# Shaping a minibinder for the lichenan-specific phosphotransferase enzyme IIA component

Target, from Eubacteriales: MALSLEELAAHCMEMIGYTGEGRSLVYEAVELMVADEYQAALKKIEEAEDHLSKAHEIQFLKLMSVQAGGEEIPCNMLLLHAMDILMTSTAEKDMIKTIVKAKIRKGEGVKE

Starting binder, 63 residues: LYYFYYKIKSFLMRIVDRVVELSDDDDSGITDEDIDEVARLLLLILQILQKIMNYLHIIFINN

This is the structural model for those sequences.
């Protein structure tokens, strides 16, 4: 089944929307971490993971299935932007999660 | 292009691991404020990287 430019644009906009929500939650998590609210920060990161997971699902299910059928996906700036923001936002989430978890572990160890 | 991205991501992740390791060391002198600053710097670096990738994609496609 061929993927129209209109369908591609809609999928890309969905990816960007979910990714933007996830990125915003990661930034909120950093502010919570700075305020010494580590468990709240971790919860925000988990919410970000939910949104980023939906963006990844769109990439895999809607774009990957077209390529598996032998069709080419048009390369355009909207697609490239959607992929770039998803990759960078996921990296932001991963790195901040690692730092927040480390602060939680350090706090637990100190209390012992 | 993505090769360059993954090299930078790997480097940044190694820095994160090192900062976490040093924060567990009482003699390191690394404070919670220092770790907070590292987190903000990482977000800034990744935003800059994203903008660079987007700019390079524009140049690549338009050429």
């Amino acid at each position: 089944m061929a993927l129209s430019l209109e369908e591609l644009a809609a999928h890309c906009m969905e990816m960007i929307g979910y990714t933007g929500e996830g990125r915003s939650l990661v930034y909120e998590a950093v502010e919570l971490m700075v305020a010494d609210e580590y468990q709240a920060a971790l919860k925000k990161i988990e919410e970000a993971e939910d949104h980023l997971s939906k963006a990844h699902e769109i990439q895999f299910l809607k774009l990957m299935s077209v390529q598996a059928g032998g069709e080419e996906i048009p390369c355009n700036m909207l697609l490239l932007h959607a992929m770039d923001i998803l990759m960078t936002s996921t990296a932001e989430k991963d790195m901040i999660k690692t730092i927040v978890k480390a602060k939680i572990r350090k706090g637990e160890g100190v209390k012992e | 292009l993505y090769y360059f991205y993954y090299k930078i991501k790997s480097f940044l992740m190694r820095i994160v691991d090192r900062v976490v390791e040093l924060s567990d060391d009482d003699d390191s002198g690394i404070t919670d404020e220092d770790i907070d600053e590292v987190a903000r710097l990482l977000l800034l670096i990744l935003q800059i990287l994203q903008k660079i990738m987007n700019y390079l994609h524009i140049i690549f496609i338009n050429n």

The site is largely helical. Target Val30, Met87, Ala91, Met95 and Ile96 offer nonpolar surface, accompanied by charged residues such as Arg23, Glu31, Asp84, Lys103 and Lys106. The binder lays two helices against it.

All structures and binding outcomes here are computed, and none of these binders has been made or assayed. Each candidate derives from the best design so far, called the reference, and is compared with it. Replacements always name binder positions; their contact partners belong to the target.

## 1. Y5F + Q50E

Binder Tyr5, in the first helix, rests on Met87 and hydrogen-bonds to its backbone. Gln50, in the second, hydrogen-bonds to Arg23 and touches Ile85 and Thr88. The pair appears to have no effect on predicted binding, and the reference stands.

Phe5 trades its hydrogen bond for contact with Thr88, while Glu50 forms a salt bridge with Arg23. Gains and losses may cancel.

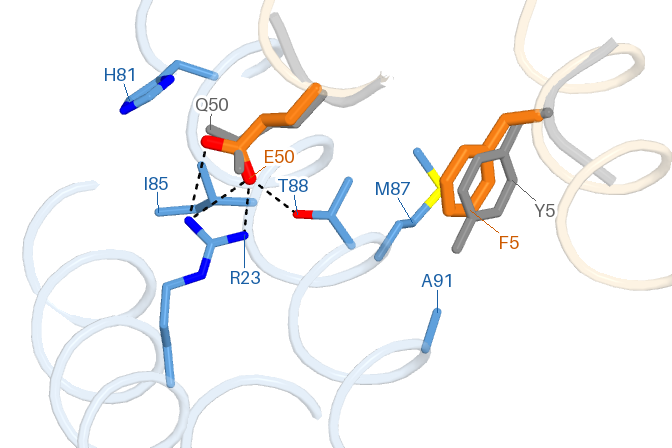
Q50E and Y5F, with old side chains gray, new ones orange and target residues, including Arg23, Met87 and Thr88, blue. The close-ups each come from a single predicted structure, whose polar contacts are dashed; the text follows the consensus of the predictions, so the two can differ.

## 2. S23Y + I35V

Binder Ser23, in the first helix, makes only a backbone hydrogen bond with Lys106; Ile35, in the second, touches Lys103. Computed affinity shows an improvement, and both replacements are kept.

Tyr23 preserves the bond and lies against Ala102, Lys103 and Lys106, while Val35 still reaches Lys103. An aromatic ring plausibly suits the hydrocarbon stems of these lysines, though neither replacement is tested alone.

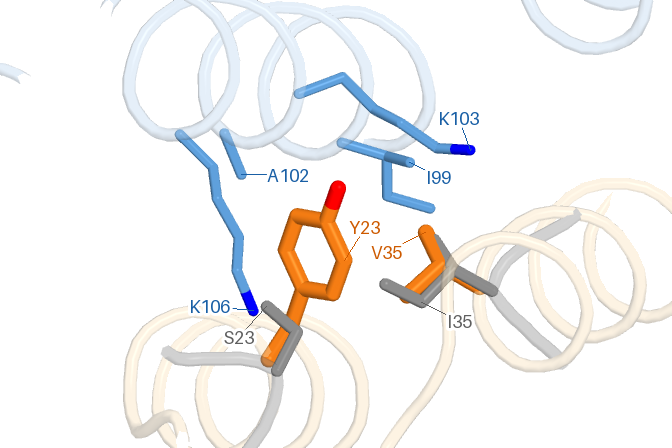
S23Y and I35V beside target Ile99, Ala102, Lys103 and Lys106.

## 3. K9F + D24E + V38T + I58F

Binder Lys9 touches Ala91, Asp24 pairs with Arg105, Val38 grazes Ile99, and Ile58 meets Met77. The candidate is predicted to bind more avidly and becomes the reference.

Phe9 covers Met87, Thr88 and Ala91, and binder Tyr5 shifts its hydrogen bond to Asp84. Glu24 and Phe58 retain their partners, while Thr38 has no lasting one. Broader nonpolar contact may help, but the credit belongs to the set.

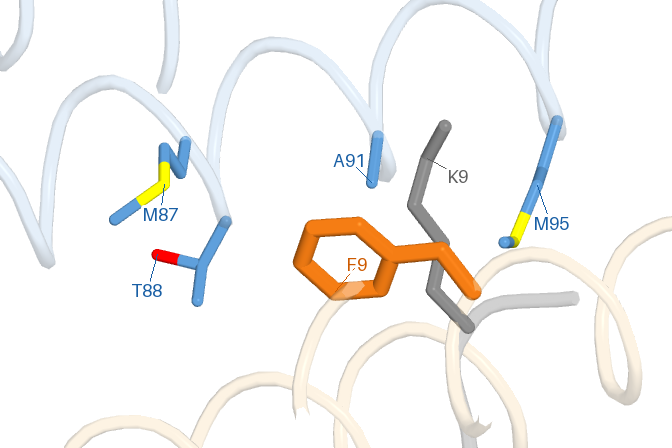
K9F beside target Met87, Thr88, Ala91 and Met95.

## 4. Y2L + M13R + L42K + L46P

Binder Tyr2 touches Met87, Met13 and Leu42 both meet Met95, and Leu46 lies against Ala91 and Glu92. In silico, affinity declines steeply, and the candidate is discarded.

No reliable bound arrangement emerges. Proline probably disrupts the second helix, and two positive charges would be poorly accommodated around nonpolar Met95.

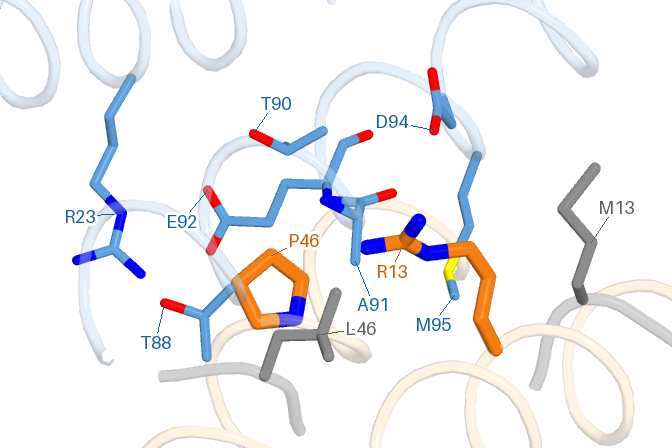
L46P and M13R laid onto the reference pose, near target Ala91, Glu92, Asp94 and Met95.

## 5. Y2A + F9I + E24A + Q50S

Binder Tyr2 and Phe9 share Met87, Glu24 pairs with Arg105, and Gln50 hydrogen-bonds to Arg23 and Thr88. Predicted affinity is lower than that of the reference, which stays.

Neither alanine holds a contact, Ile9 reaches only Ala91, and Ser50 touches Thr88 without either hydrogen bond. The smaller side chains probably give up too much interface together.

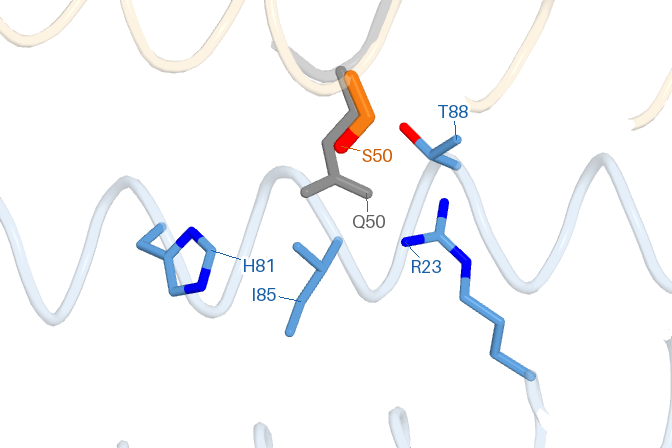
Q50S beside target Arg23, His81, Ile85 and Thr88.

## 6. Q50E

Binder Gln50, the partner of Arg23, Ile85 and Thr88, now changes alone. The replacement seems to leave modelled affinity intact and is not adopted.

Glu50 keeps the same neighbors and forms a salt bridge with Arg23. The cost of stripping water from a carboxylate may offset the added attraction.

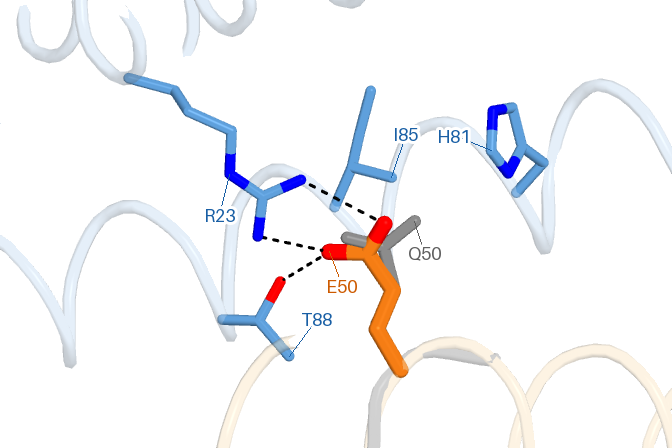
Q50E among target Arg23, His81, Ile85 and Thr88.

## 7. A39Y + H57W

In the binder's second helix, Ala39 lightly brushes Val30, Met33, Ile96 and Ile99. His57 touches Met77 and Leu80 and hydrogen-bonds to Asp84. The pair appears to impair predicted binding severely and is dropped.

Tyr39 presses against Val30, Met95, Ile96 and Ile99, but binder Leu12 and Asp36 lose Met95 and Val34, respectively. Trp57 forfeits the Asp84 bond. The bulky tyrosine may wedge neighboring surfaces apart.

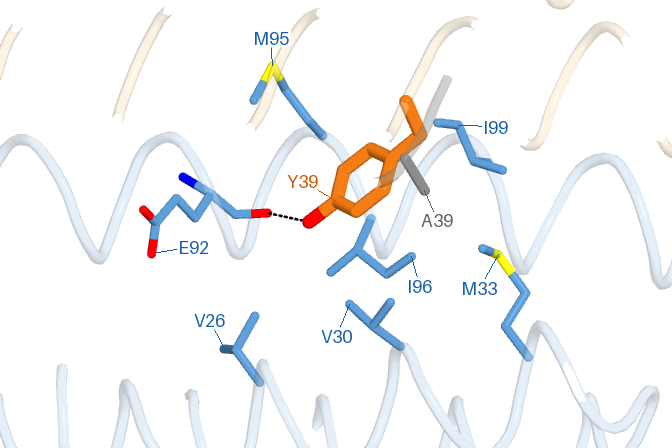
A39Y amid target Val30, Met33, Met95, Ile96 and Ile99.

## 8. Y23E + N54K

Binder Tyr23 covers Ala102, Lys103 and Lys106, and Asn54 hydrogen-bonds to His81. Computed affinity registers a decline, so the reference remains.

Glu23 forms a salt bridge with Lys103 but loses Ala102 and the backbone bond to Lys106. Lys54 merely skims Met77, His81 and Asp84. The new charge pairing apparently fails to repay these losses.

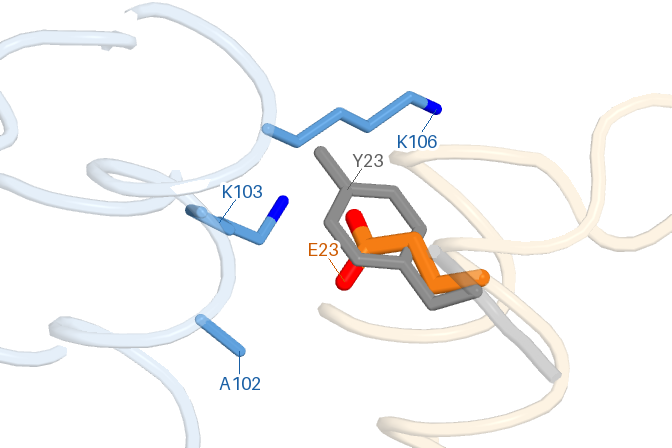
Y23E beside target Ala102, Lys103 and Lys106.

## 9. F4L + Y23D

Binder Phe4 has no persistent target partner, whereas Tyr23 spans Ala102 and the two lysines. The candidate is expected to bind far less avidly and is set aside.

Leu4 stays out of contact, and Asp23 offers only a salt bridge to Lys106. Loss of the ring is the likelier cause, suggesting that surface coverage matters more here than complementary charge.

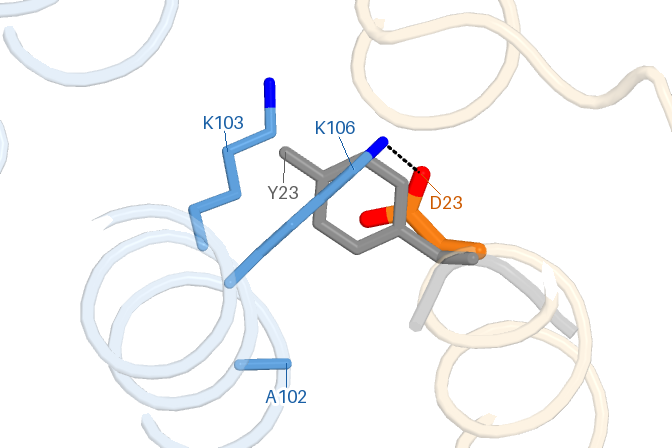
Y23D beside target Ala102, Lys103 and Lys106.

## 10. Y2S + I61E

Binder Tyr2, in the opening loop, touches Met87; Ile61, late in the second helix, meets Asn76, Met77 and Leu80. In silico, affinity improves, and this candidate becomes the reference.

Ser2 has no regular partner, and Glu61 retains only Met77. These reduced contacts do not explain the gain, although polar residues may suit the ends of the chain.

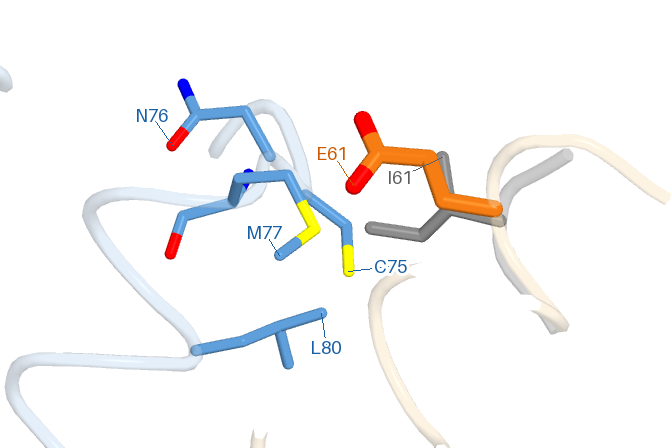
I61E near target Cys75, Asn76, Met77 and Leu80.

## 11. Y5F + F9K

Binder Tyr5 hydrogen-bonds to Asp84 and shares Met87 with Phe9, which also touches Ala91. Predicted affinity is similar, and the reference is unchanged.

Phe5 loses the bond but meets Met87 and Thr88. Lys9 keeps Ala91 and pairs with Asp94, while binder Tyr6 picks up Met87. These contacts may compensate, so a ring at position 9 seems dispensable in this setting.

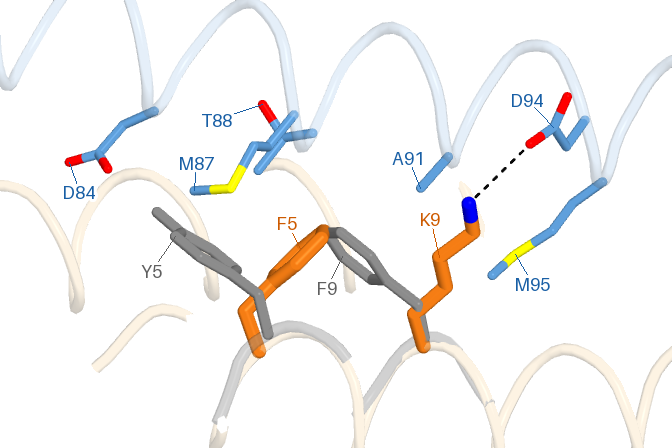
F9K and Y5F near target Asp84, Met87, Ala91 and Asp94.

## 12. D32Q

Binder Asp32, early in the second helix, holds Lys103 through a salt bridge and a backbone hydrogen bond. The replacement seems to leave computed affinity as it is and is not retained.

Gln32 leans on Lys103 and hydrogen-bonds to target Asp36 and Tyr38. One set of polar contacts apparently substitutes for another.

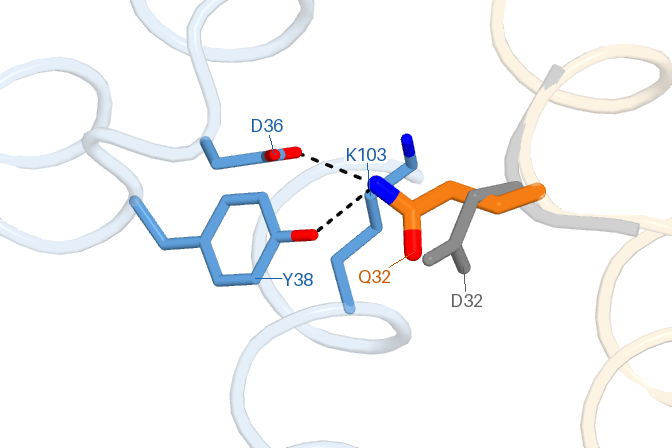
D32Q with target Asp36, Tyr38 and Lys103.

## 13. L46R + F58M

Binder Leu46 lies against Thr88 and Glu92, and Phe58 grazes Met77. The pair appears to impair predicted binding and is rejected.

Arg46 gains a salt bridge with Glu92 and a hydrogen bond to Tyr27, but approaches target Arg23. Met58 makes no lasting contact, and binder Arg40 loses its bridge to Glu31. Repulsion between like charges may help outweigh the new bonds.

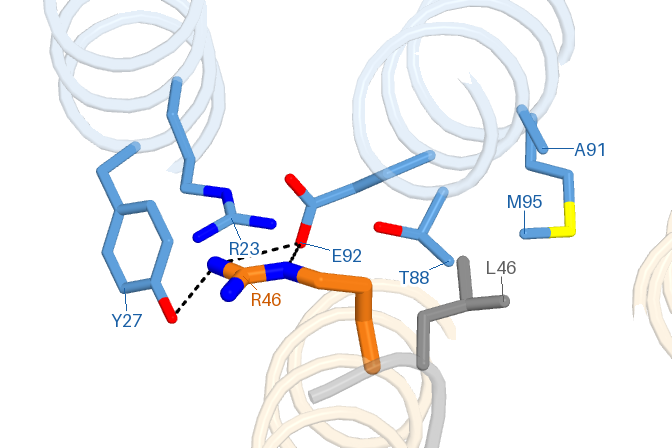
L46R among target Arg23, Tyr27, Thr88 and Glu92.

## 14. A39F + F58I

Binder Ala39 sits just within reach of Val30, Met33, Ile96 and Ile99, as Phe58 does of Met77. Computed affinity shows a large decline, and neither replacement is kept.

Phe39 engages the nonpolar patch, but binder Leu12 loses Met95, Val20 loses Ile99, and Ile58 has no stable partner. The resemblance to candidate 7 suggests that position 39 lacks room for a ring.

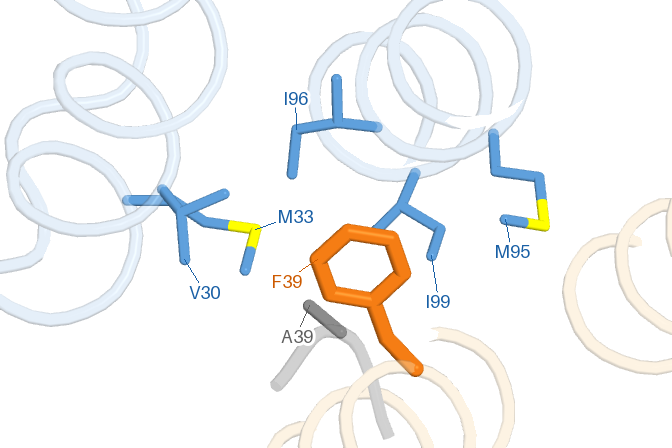
A39F amid target Val30, Met33, Met95, Ile96 and Ile99.

## 15. V20M + Y23R

Binder Val20 touches Ile99 and Ala102, one helical turn from where Tyr23 meets Lys103 and Lys106. The candidate is predicted to bind much less avidly, and the reference holds.

Its placement is too uncertain to assign contacts. Arginine would bring positive charge toward the lysines, and methionine might crowd the space that valine fills.

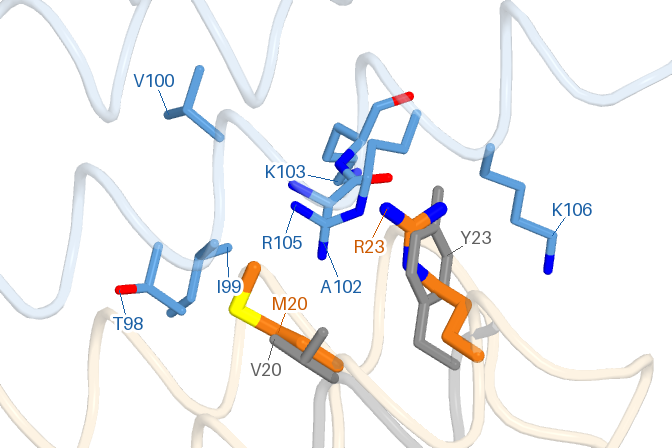
Y23R and V20M laid onto the reference pose, near target Ile99, Ala102, Lys103 and Lys106.

## 16. R40Y + E61V

Binder Arg40 forms a salt bridge with Glu31, and Glu61 touches Met77. In silico, affinity is on par with the reference, which is retained.

Tyr40 hydrogen-bonds to Glu31 and meets Val30 and Val34, perhaps an even exchange for the bridge. Val61 keeps Met77, so a charge at position 61 does not seem essential.

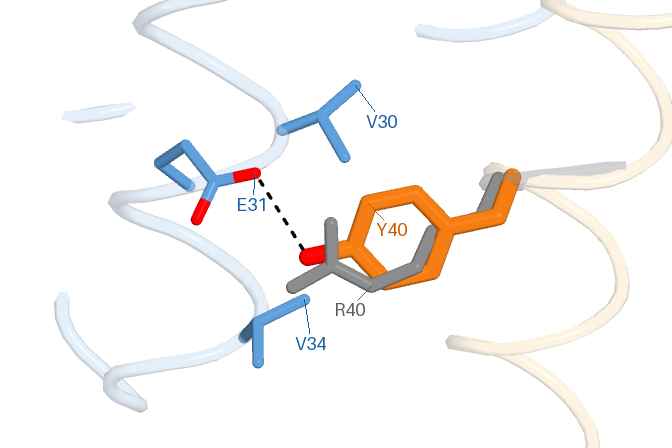
R40Y beside target Val30, Glu31 and Val34.

## 17. V16M + E24Y + L43R + Q47W

Binder Val16 touches Met95, Thr98 and Ile99, and Glu24 pairs with Arg105. Leu43 nestles among Tyr27, Val30, Glu92 and Ile96, while Gln47 hydrogen-bonds to Tyr27. Predicted affinity is far lower, and the candidate is abandoned.

The complex cannot be modelled with confidence. Burying arginine in a largely nonpolar seat is a plausible cause, as is the added bulk at positions 16 and 47.

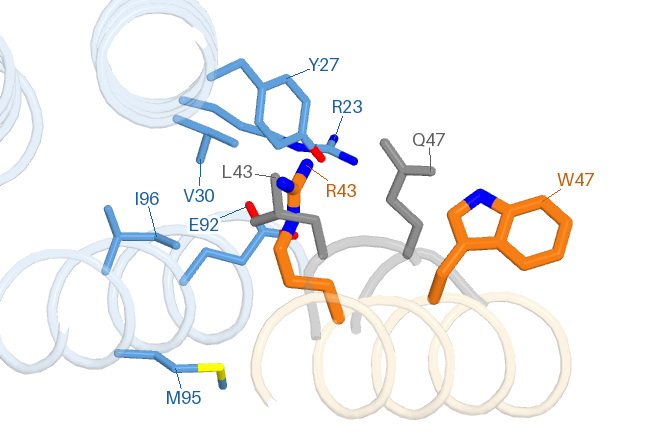
L43R and Q47W near target Tyr27, Val30, Glu92 and Ile96.

## 18. F60K

Binder Phe60, near the end of the second helix, has no sustained contact with the target. The replacement seems to enhance predicted affinity and is kept.

Lys60 has no partner either, so direct contacts cannot account for the result. Lysine may simply suit a water-facing position better.

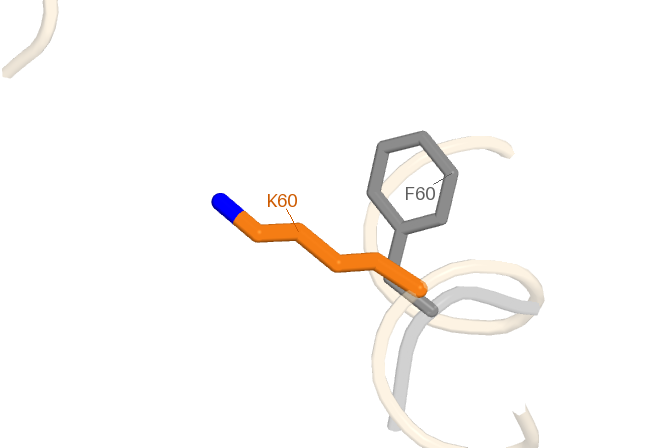
F60K, with no target residue close enough to be drawn.

## What the target asks of a binder

Candidate 18 is the best design overall, with a confidently modelled interface and predicted binding far better than at the start. It carries Y2S + K9F + S23Y + D24E + I35V + V38T + I58F + F60K + I61E.

Final sequence: LSYFYYKIFSFLMRIVDRVVELYEDDDSGITDEDVDETARLLLLILQILQKIMNYLHFIKENN

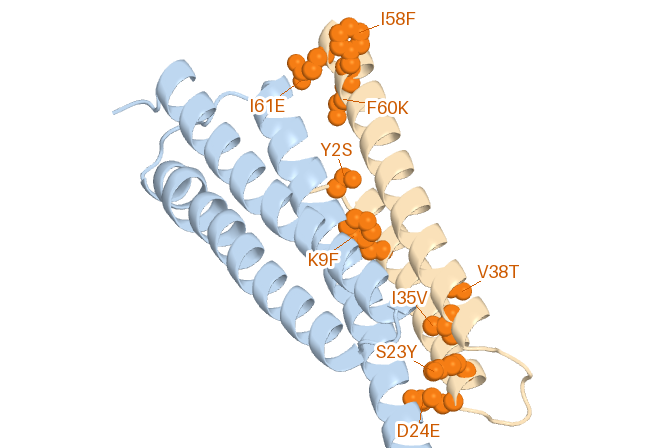
The final complex, with the target pale blue, the binder pale orange and side chains that differ from the start as orange spheres.

The predictions favor a nonpolar center, with binder Leu12, Met13, Val16, Val20 and Leu42 around target Met95 and Ile99, and Leu43 against Tyr27, Val30 and Ile96. They also favor small Ala39 and uncharged Leu46 on the binder, and a tyrosine at position 23 across target Ala102, Lys103 and Lys106.

Around this center, the preferred models place polar side chains long enough to reach their partners: binder Tyr5 and His57 to Asp84, Gln47 to Tyr27, Glu24 to Arg105, and glutamine or glutamate at position 50 to Arg23. Binder positions 5, 9, 32 and 40 accept alternatives that supply compensating contacts, and lysine is preferred to phenylalanine at position 60, outside the interface.

The predictions disfavor rings at binder position 39, charged residues in place of Tyr23, positive charge in the nonpolar center or close to target Arg23, and proline within the second helix. These cautions are inferred from replacements made in combination, and are best supported at positions 23 and 39, where different candidates agree.